Reading nanobody mutants against DNA N-6 adenine methyltransferase

The target is DNA N-6 adenine methyltransferase: MVSHHGSCLKNEHYTPRAIFDYIHCVSGEIDLDVASDEIGNRAARAKKYFTKDDDGFTKDWEANVVFCNPPGRTKESMHLPGQTEWFNKMCFEHRARSFTEGWFIGYSIELLCKVGYNAFKYCLCVPQPGKQTGNSHFVSGMGRVMFDAYDPVTDERVKQKSPMHGNVIIYFPPMNYKFSNVQIPKFEKVFKNVGAIHLSTDYQK

The starting binder is a nanobody, numbered sequentially along its chain: QLQLVESGGGLVQAGGSMRLSCAASRNIDNYVVGWHRQAPGKQRELVAKIVEGMTLYADSVKGRFTISRDNTKNTVYLQMNSLKVEDTAVYYCAARGRYSHQTYWGQGTQVTVSS

Structure prediction before any mutation:
Amino acid sequence: MVSHHGSCLKNEHYTPRAIFDYIHCVSGEIDLDVASDEIGNRAARAKKYFTKDDDGFTKDWEANVVFCNPPGRTKESMHLPGQTEWFNKMCFEHRARSFTEGWFIGYSIELLCKVGYNAFKYCLCVPQPGKQTGNSHFVSGMGRVMFDAYDPVTDERVKQKSPMHGNVIIYFPPMNYKFSNVQIPKFEKVFKNVGAIHLSTDYQK
Amino acid sequence: QLQLVESGGGLVQAGGSMRLSCAASRNIDNYVVGWHRQAPGKQRELVAKIVEGMTLYADSVKGRFTISRDNTKNTVYLQMNSLKVEDTAVYYCAARGRYSHQTYWGQGTQVTVSS
Repeated sequence: MVSHHGSCLKNEHYTPRAIFDYIHCVSGEIDLDVASDEIGNRAARAKKYFTKDDDGFTKDWEANVVFCNPPGRTKESMHLPGQTEWFNKMCFEHRARSFTEGWFIGYSIELLCKVGYNAFKYCLCVPQPGKQTGNSHFVSGMGRVMFDAYDPVTDERVKQKSPMHGNVIIYFPPMNYKFSNVQIPKFEKVFKNVGAIHLSTDYQK
Repeated sequence: QLQLVESGGGLVQAGGSMRLSCAASRNIDNYVVGWHRQAPGKQRELVAKIVEGMTLYADSVKGRFTISRDNTKNTVYLQMNSLKVEDTAVYYCAARGRYSHQTYWGQGTQVTVSS
């Protein structure tokens, strides 16, 4: 029996490095990861990140490239913002021009049931089965991303090989039409290798 | 420089309502405008923000507070309903241009909610 260390871990789901590698192909280096820690940043390699103690939900997200994978909620943290609230925050910061372009991870694709009218204004990628895309090292046969857990005994990230959720990756292209005309095709070219794509038709003119 | 003047604060009983106003010295159509509050001994916290009709609320005020703007009067409002003693604070209006990193702050208005 192959043991993995996920049962010892906090209710956190760290974005795999492979996803950041695709993000870097489109946007380059991430300037700000709004909900992270040292463990998460081992993969993201962001210039700056907000921790739980910084409370990134309450901060202005002034950066060129922003990344957000919202923290999970537990019974102890049910009073804190969930993925819907974090998504709405990101929409606000994008509209306010706090950042140029950004990336949001919907850990549960059921997010779209609550925010679909707003989410389809942006670019979406729904990961597809890893065998069909060539991405078996981070996407399961069911098209579910294998997020990492943290094992504090070994101080290592450990791939969760039996993911329970379908996911959505949401790309917020630059609002300036001059730049979105370049970035939206680049998103498509890169992320069609990850999954099924929806392209934004809404941008600043 | 943009100047912001808050008004409408005062004393109100719990369960009551109050409307704050933030008058801007010039057109604010392209500004992100919001309300923050600071209770005694606590850090200043976001209450609500508005840009192009899109709004953002702190969880503690959702469903009770409504931010709105009247661009013809260069004014942003905070309608506060079902007030609680915990809402007692100095309320500050803040504005930032959408293409700027400069935030302008008002002087604040005291809101006191008595039980």

All structures and binding effects described here are predicted by computation rather than measured in a laboratory.

Q: Binder V32, in CDR1, rests against target F92 and A96, while binder Y99, in CDR3, lies against target R97 and hydrogen-bonds to it. What does V32I/Y99F do?

A: It is predicted to be deleterious, so the starting design remains the incumbent, the best design so far. The mutant cannot be placed reliably on the target. The extra carbon of isoleucine may crowd the interface, or the missing tyrosine hydroxyl may cost the hydrogen bond, but the two effects cannot be separated.

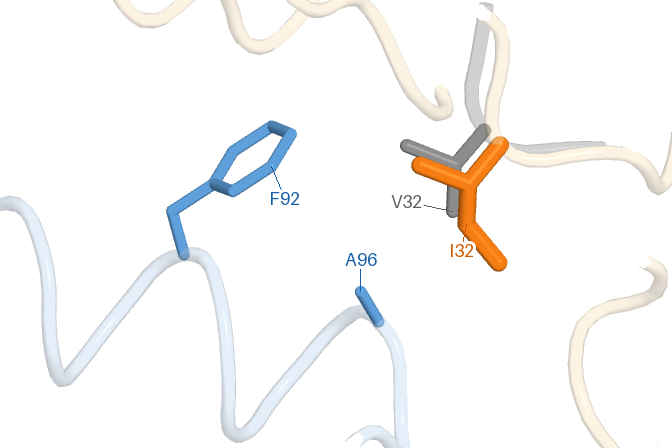
V32I is shown beside target F92 and A96, with the old side chain in gray, the new one in orange and target residues in blue. Each close-up shows one of several predicted models, with close polar atoms joined by dashes; the discussion ignores those that don't recur across predictions.

Q: Binder H101, in CDR3, forms a hydrogen bond with E62 in a target loop. How does H101D fare?

A: The result is a predicted loss, and H101 stays. No dependable model of the complex emerges, but a plausible reason is that aspartate replaces a hydrogen-bond donor with a negative charge beside an acidic target residue.

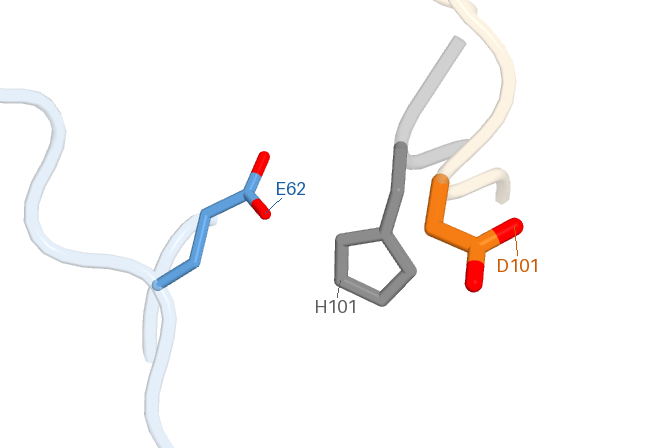
H101D is shown with target E62.

Q: In CDR2, binder L56 sits against the helical target residues K89 and F92. What follows from L56Y?

A: This substitution is predicted to be deleterious and is dropped. Its contacts are uncertain, though the larger, more rigid tyrosine may fit this surface less well than leucine.

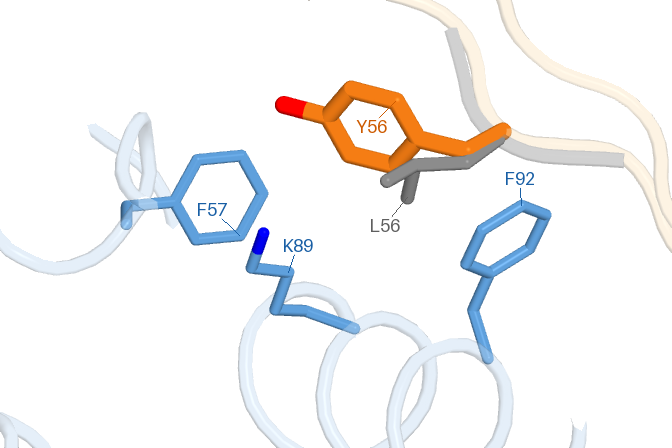
L56Y is laid onto the earlier design's pose, with target F57, K89 and F92.

Q: Binder E52, in CDR2, lies along target R95 and forms a salt bridge with it, and binder Y99 touches and hydrogen-bonds to target R97. What is the effect of E52R/Y99H?

A: The pair brings a predicted loss, leaving the incumbent unchanged. The mutant's position on the target is unresolved. Reversing the charge at 52 would likely turn attraction to target R95 into repulsion, although the shorter histidine at 99 could also contribute.

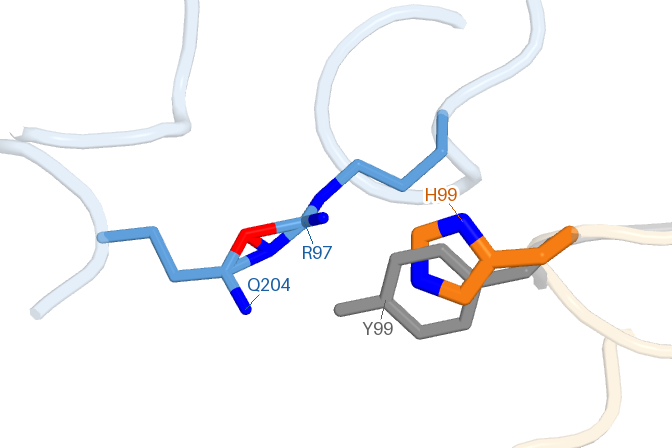
Y99H is overlaid on the earlier design's pose, with target R97 and Q204.

Q: What if the same binder glutamate, the salt-bridge partner of target R95, changes alone in E52W?

A: Tryptophan is predicted to be deleterious, so E52 is kept. There is no trustworthy structure to inspect. Both replacements tried here remove a negative charge and add bulk, which suggests that a modestly sized acid suits this arginine-bearing patch.

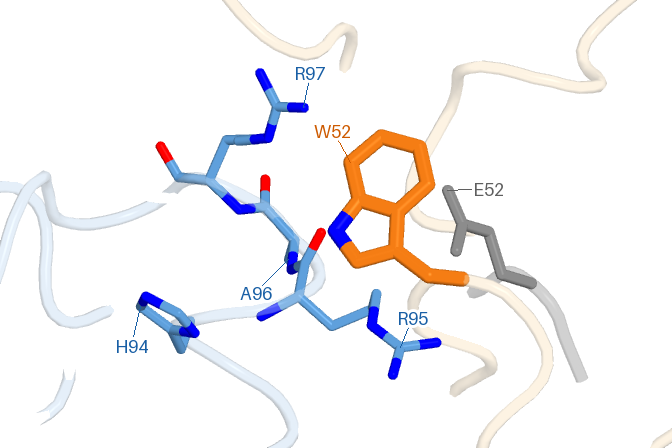
E52W is placed on the earlier design's pose, with target H94, R95, A96 and R97.

Q: Binder G53, in CDR2, has no persistent contact with the target. What does G53S change?

A: It is predicted to be beneficial, and this mutant becomes the incumbent. Serine makes no lasting target contact either, so the contacts do not explain the result. One possibility is that replacing flexible glycine steadies the loop carrying binder E52 and M54.

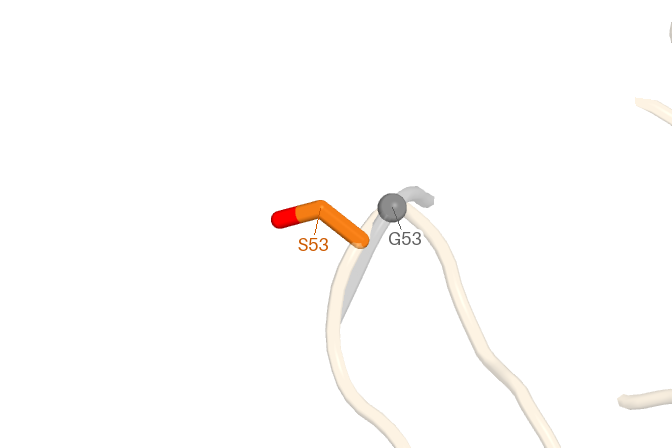
G53S is shown with no target residue near enough to be drawn.

Q: In the incumbent, binder K49 in CDR2 forms salt bridges with target D60 and E93 and touches F92, close to the target's similarly charged K89. Binder R96 in CDR3 forms a salt bridge with target E62 and hydrogen-bonds to target S98 and the A96 backbone. How does K49H/R96L compare?

A: The predicted loss is large, and neither substitution is kept. No reliable binding arrangement is found. Leucine is uncharged and histidine mostly so, which probably removes the attraction to the target's acidic residues. How much each substitution costs is unknown.

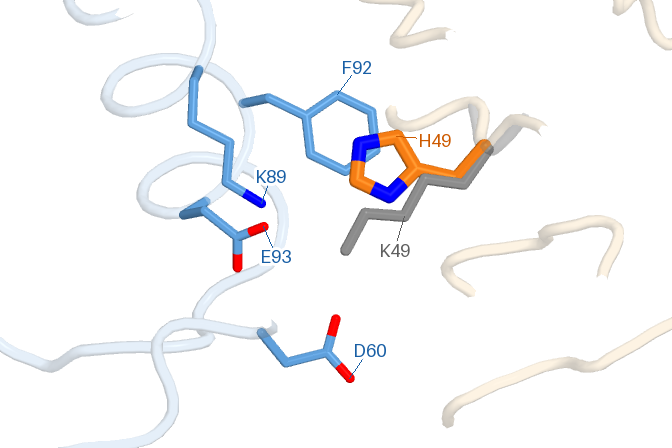
K49H is laid onto the earlier design's pose, with target D60, K89, F92 and E93.

Q: With binder R96 in place, what does K49Y do to the lysine that pairs with target D60 and E93 and touches F92?

A: It is predicted to be deleterious, and the incumbent stands. The nanobody adopts a different pose, with its Y49 against target L9, P152 and V153. Since both mutants lacking this lysine fall behind, its positive charge may help hold the binder at the original site.

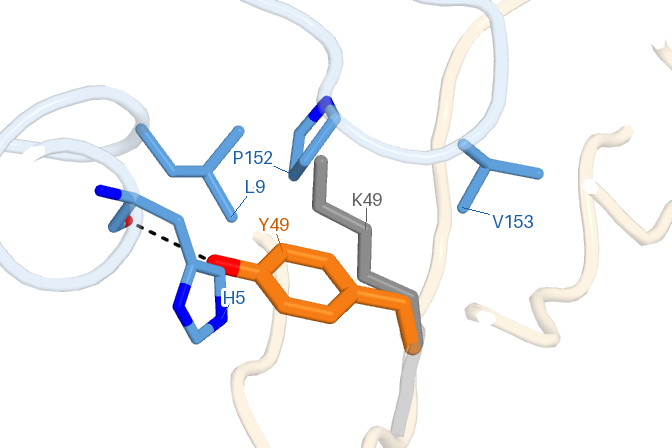
K49Y is shown with the old binder laid onto the new pose, beside target H5, L9, P152 and V153.

Q: Neither binder Y57 in CDR2 nor binder T103 in CDR3 touches the target consistently. What comes of Y57N/T103Y?

A: The pair gives a predicted gain, and both substitutions join G53S in the incumbent. Binder Y103 now hydrogen-bonds to target D60, while N57 has no regular partner on the target. The longer tyrosine plausibly reaches a loop that threonine could not, but neither substitution is tested alone, so the credit belongs to the pair.

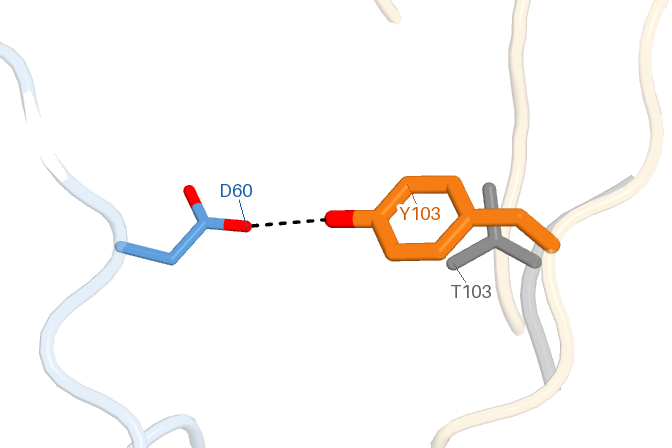
T103Y is shown with target D60.

Q: Binder R98, in CDR3, hydrogen-bonds to the backbone of target R95 and sits near the positive charge of target R97. What is the outcome of R98L?

A: Leucine is predicted to be beneficial and is carried forward. It gives up the backbone hydrogen bond and nestles against target A96 and R97. Binder E52 also gains a salt bridge with target R97, and binder H101 gains a hydrogen bond to that residue's backbone. The likely explanation combines relief of charge repulsion with a nonpolar fit that lets the neighbors engage.

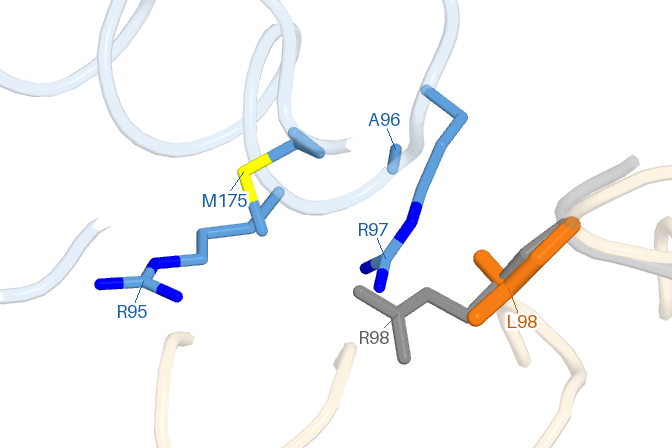
R98L is shown with target R95, A96, R97 and M175.

Q: Binder V51, in CDR2, is tucked against target F92, R95 and A96. How does V51A turn out?

A: A loss is predicted, so valine stays. Alanine touches the same target residues, but binder V32 loses contact with target F92, and binder H101 loses its bond to the target R97 backbone. Valine's extra bulk may therefore help seat the surrounding loops.

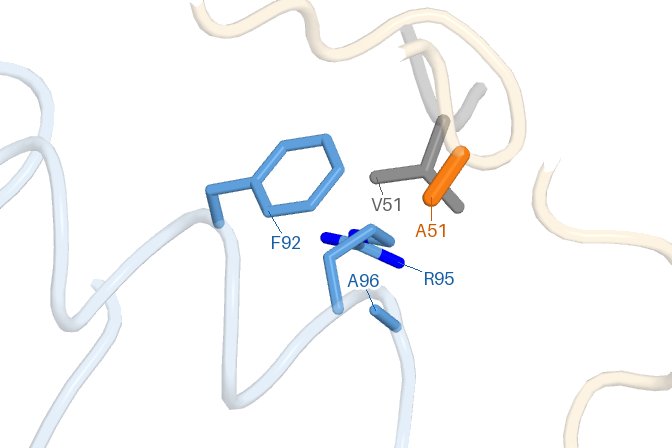
V51A is shown with target F92, R95 and A96.

Q: Binder L98 now lies against target A96 and R97. What happens with L98Q?

A: Glutamine is predicted to be deleterious and is not adopted. It hydrogen-bonds to the target R95 backbone, as arginine did. However, the salt bridges from binder E52 to target R97 and from binder R96 to target E62 disappear, as does the bond from binder H101 to the target R97 backbone. The regained hydrogen bond seems a poor trade for leucine's fit and these neighboring contacts.

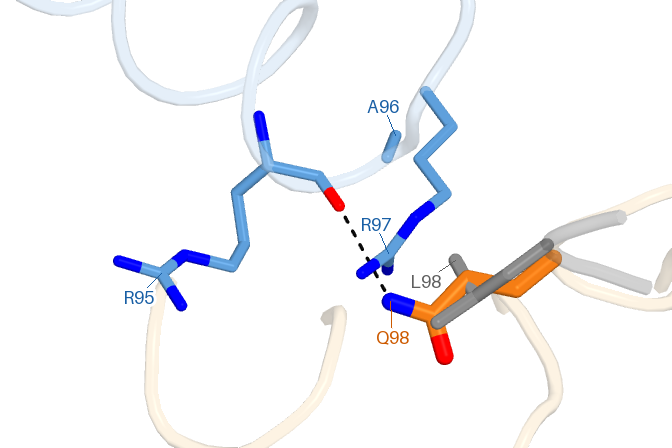
L98Q is shown with target R95, A96 and R97.

Q: Asparagine is polar and close to leucine in size. What does L98N do at this contact with target A96 and R97?

A: It causes a large predicted loss, and L98 remains. Asparagine touches target R97 but no longer A96. Binder H101 comes to rest against target E62, yet binder Y99 and H101 lose their hydrogen bonds to target R97, and binder L56 parts from target K89. With both neutral amides trailing leucine, this position appears to need nonpolar surface as well as freedom from positive charge.

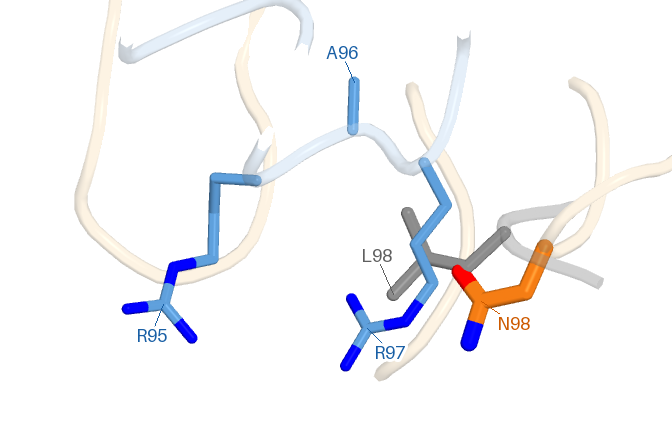
L98N is shown with target R95, A96 and R97.

Q: Binder L56 still contacts target K89 and F92 in an incumbent that now carries G53S/Y57N/R98L/T103Y. How does L56Y behave in this setting?

A: It is again predicted to be deleterious and is set aside. Tyrosine keeps the contact with target F92 but meets target F57 in place of K89. Touching another aromatic ring apparently does not make up for leucine's fit against the helix.

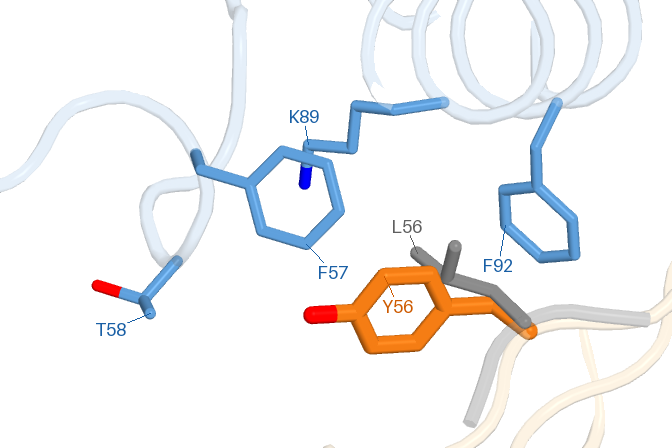
L56Y is shown with target F57, T58, K89 and F92.

Q: Binder L56 leans on target K89 and F92, while binder N57 has no stable target contact. What about L56R/N57Y, which returns position 57 to its starting residue?

A: This mutant shows a predicted loss, and the incumbent is retained. The pose shifts, with binder R56 lying against target D60 and forming salt bridges to D60 and E93, near the positive target K89. Binder Y57 still has no regular contact. Binder L46 now touches target D60, binder M54 reaches target A96, and binder K49 pairs with target E62 and is no longer near K89. Meanwhile, binder V32 loses both target F92 and A96. The new salt bridges may not repay that lost nonpolar contact, though the change at 57 could also matter.

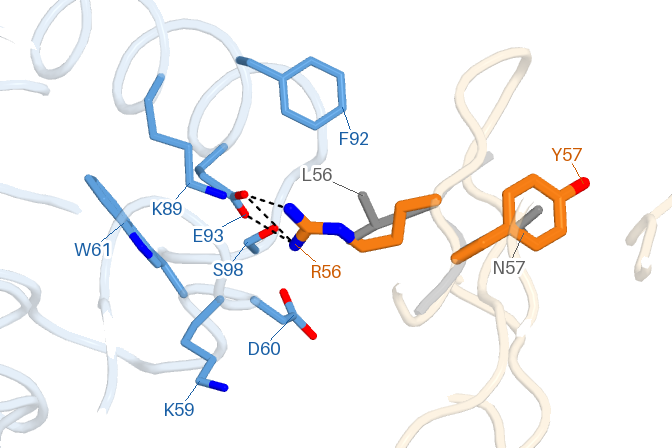
L56R/N57Y is shown with the old binder laid onto the new pose, beside target K59, D60, W61, K89, F92, E93 and S98.

The best design overall carries G53S/Y57N/R98L/T103Y, with a large predicted gain over the start and a confidently modelled interface. Its sequence is: QLQLVESGGGLVQAGGSMRLSCAASRNIDNYVVGWHRQAPGKQRELVAKIVESMTLNADSVKGRFTISRDNTKNTVYLQMNSLKVEDTAVYYCAARGLYSHQYYWGQGTQVTVSS

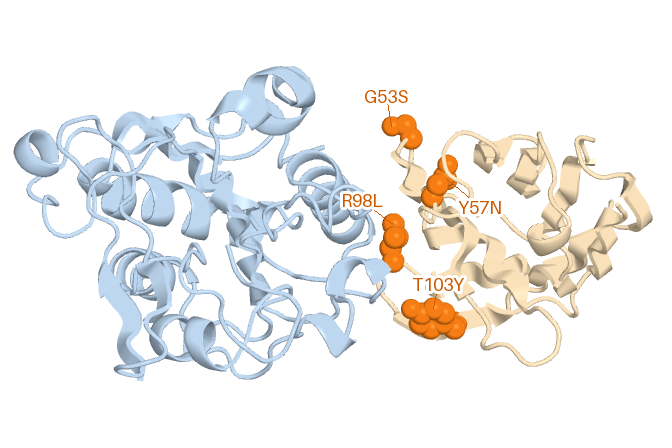
The whole final complex is shown with the target in pale blue, the binder in pale orange and the side chains that differ from the start as orange spheres.

The predictions favor a binder that covers the helical surface around target F92 and A96 with medium-sized nonpolar side chains. Binder V32, V51, M54 and L56 fill this role, and L98 extends the cover to target R97. Around them, the favored side chains complement the target's charges: positive binder K49 for target D60 and E93, positive binder R96 for target E62, and negative binder E52 for target R95 and R97. In CDR3, the polar rings of Y99, H101 and Y103 supply hydrogen bonds to target R97, E62 and D60, respectively. Binder S53 is favored without a steady contact, while N57 and Y103 are supported only as a pair.

The predictions argue against removing the binder's charges at 49, 52 and 96, though the evidence at 96 comes only from a double mutant. They also disfavor an acid at 101, a smaller residue at 51, a bulkier one at 56, and a positive or polar amide side chain at 98. On this target, they favor a new hydrogen bond or salt bridge only where the nonpolar fit around it survives.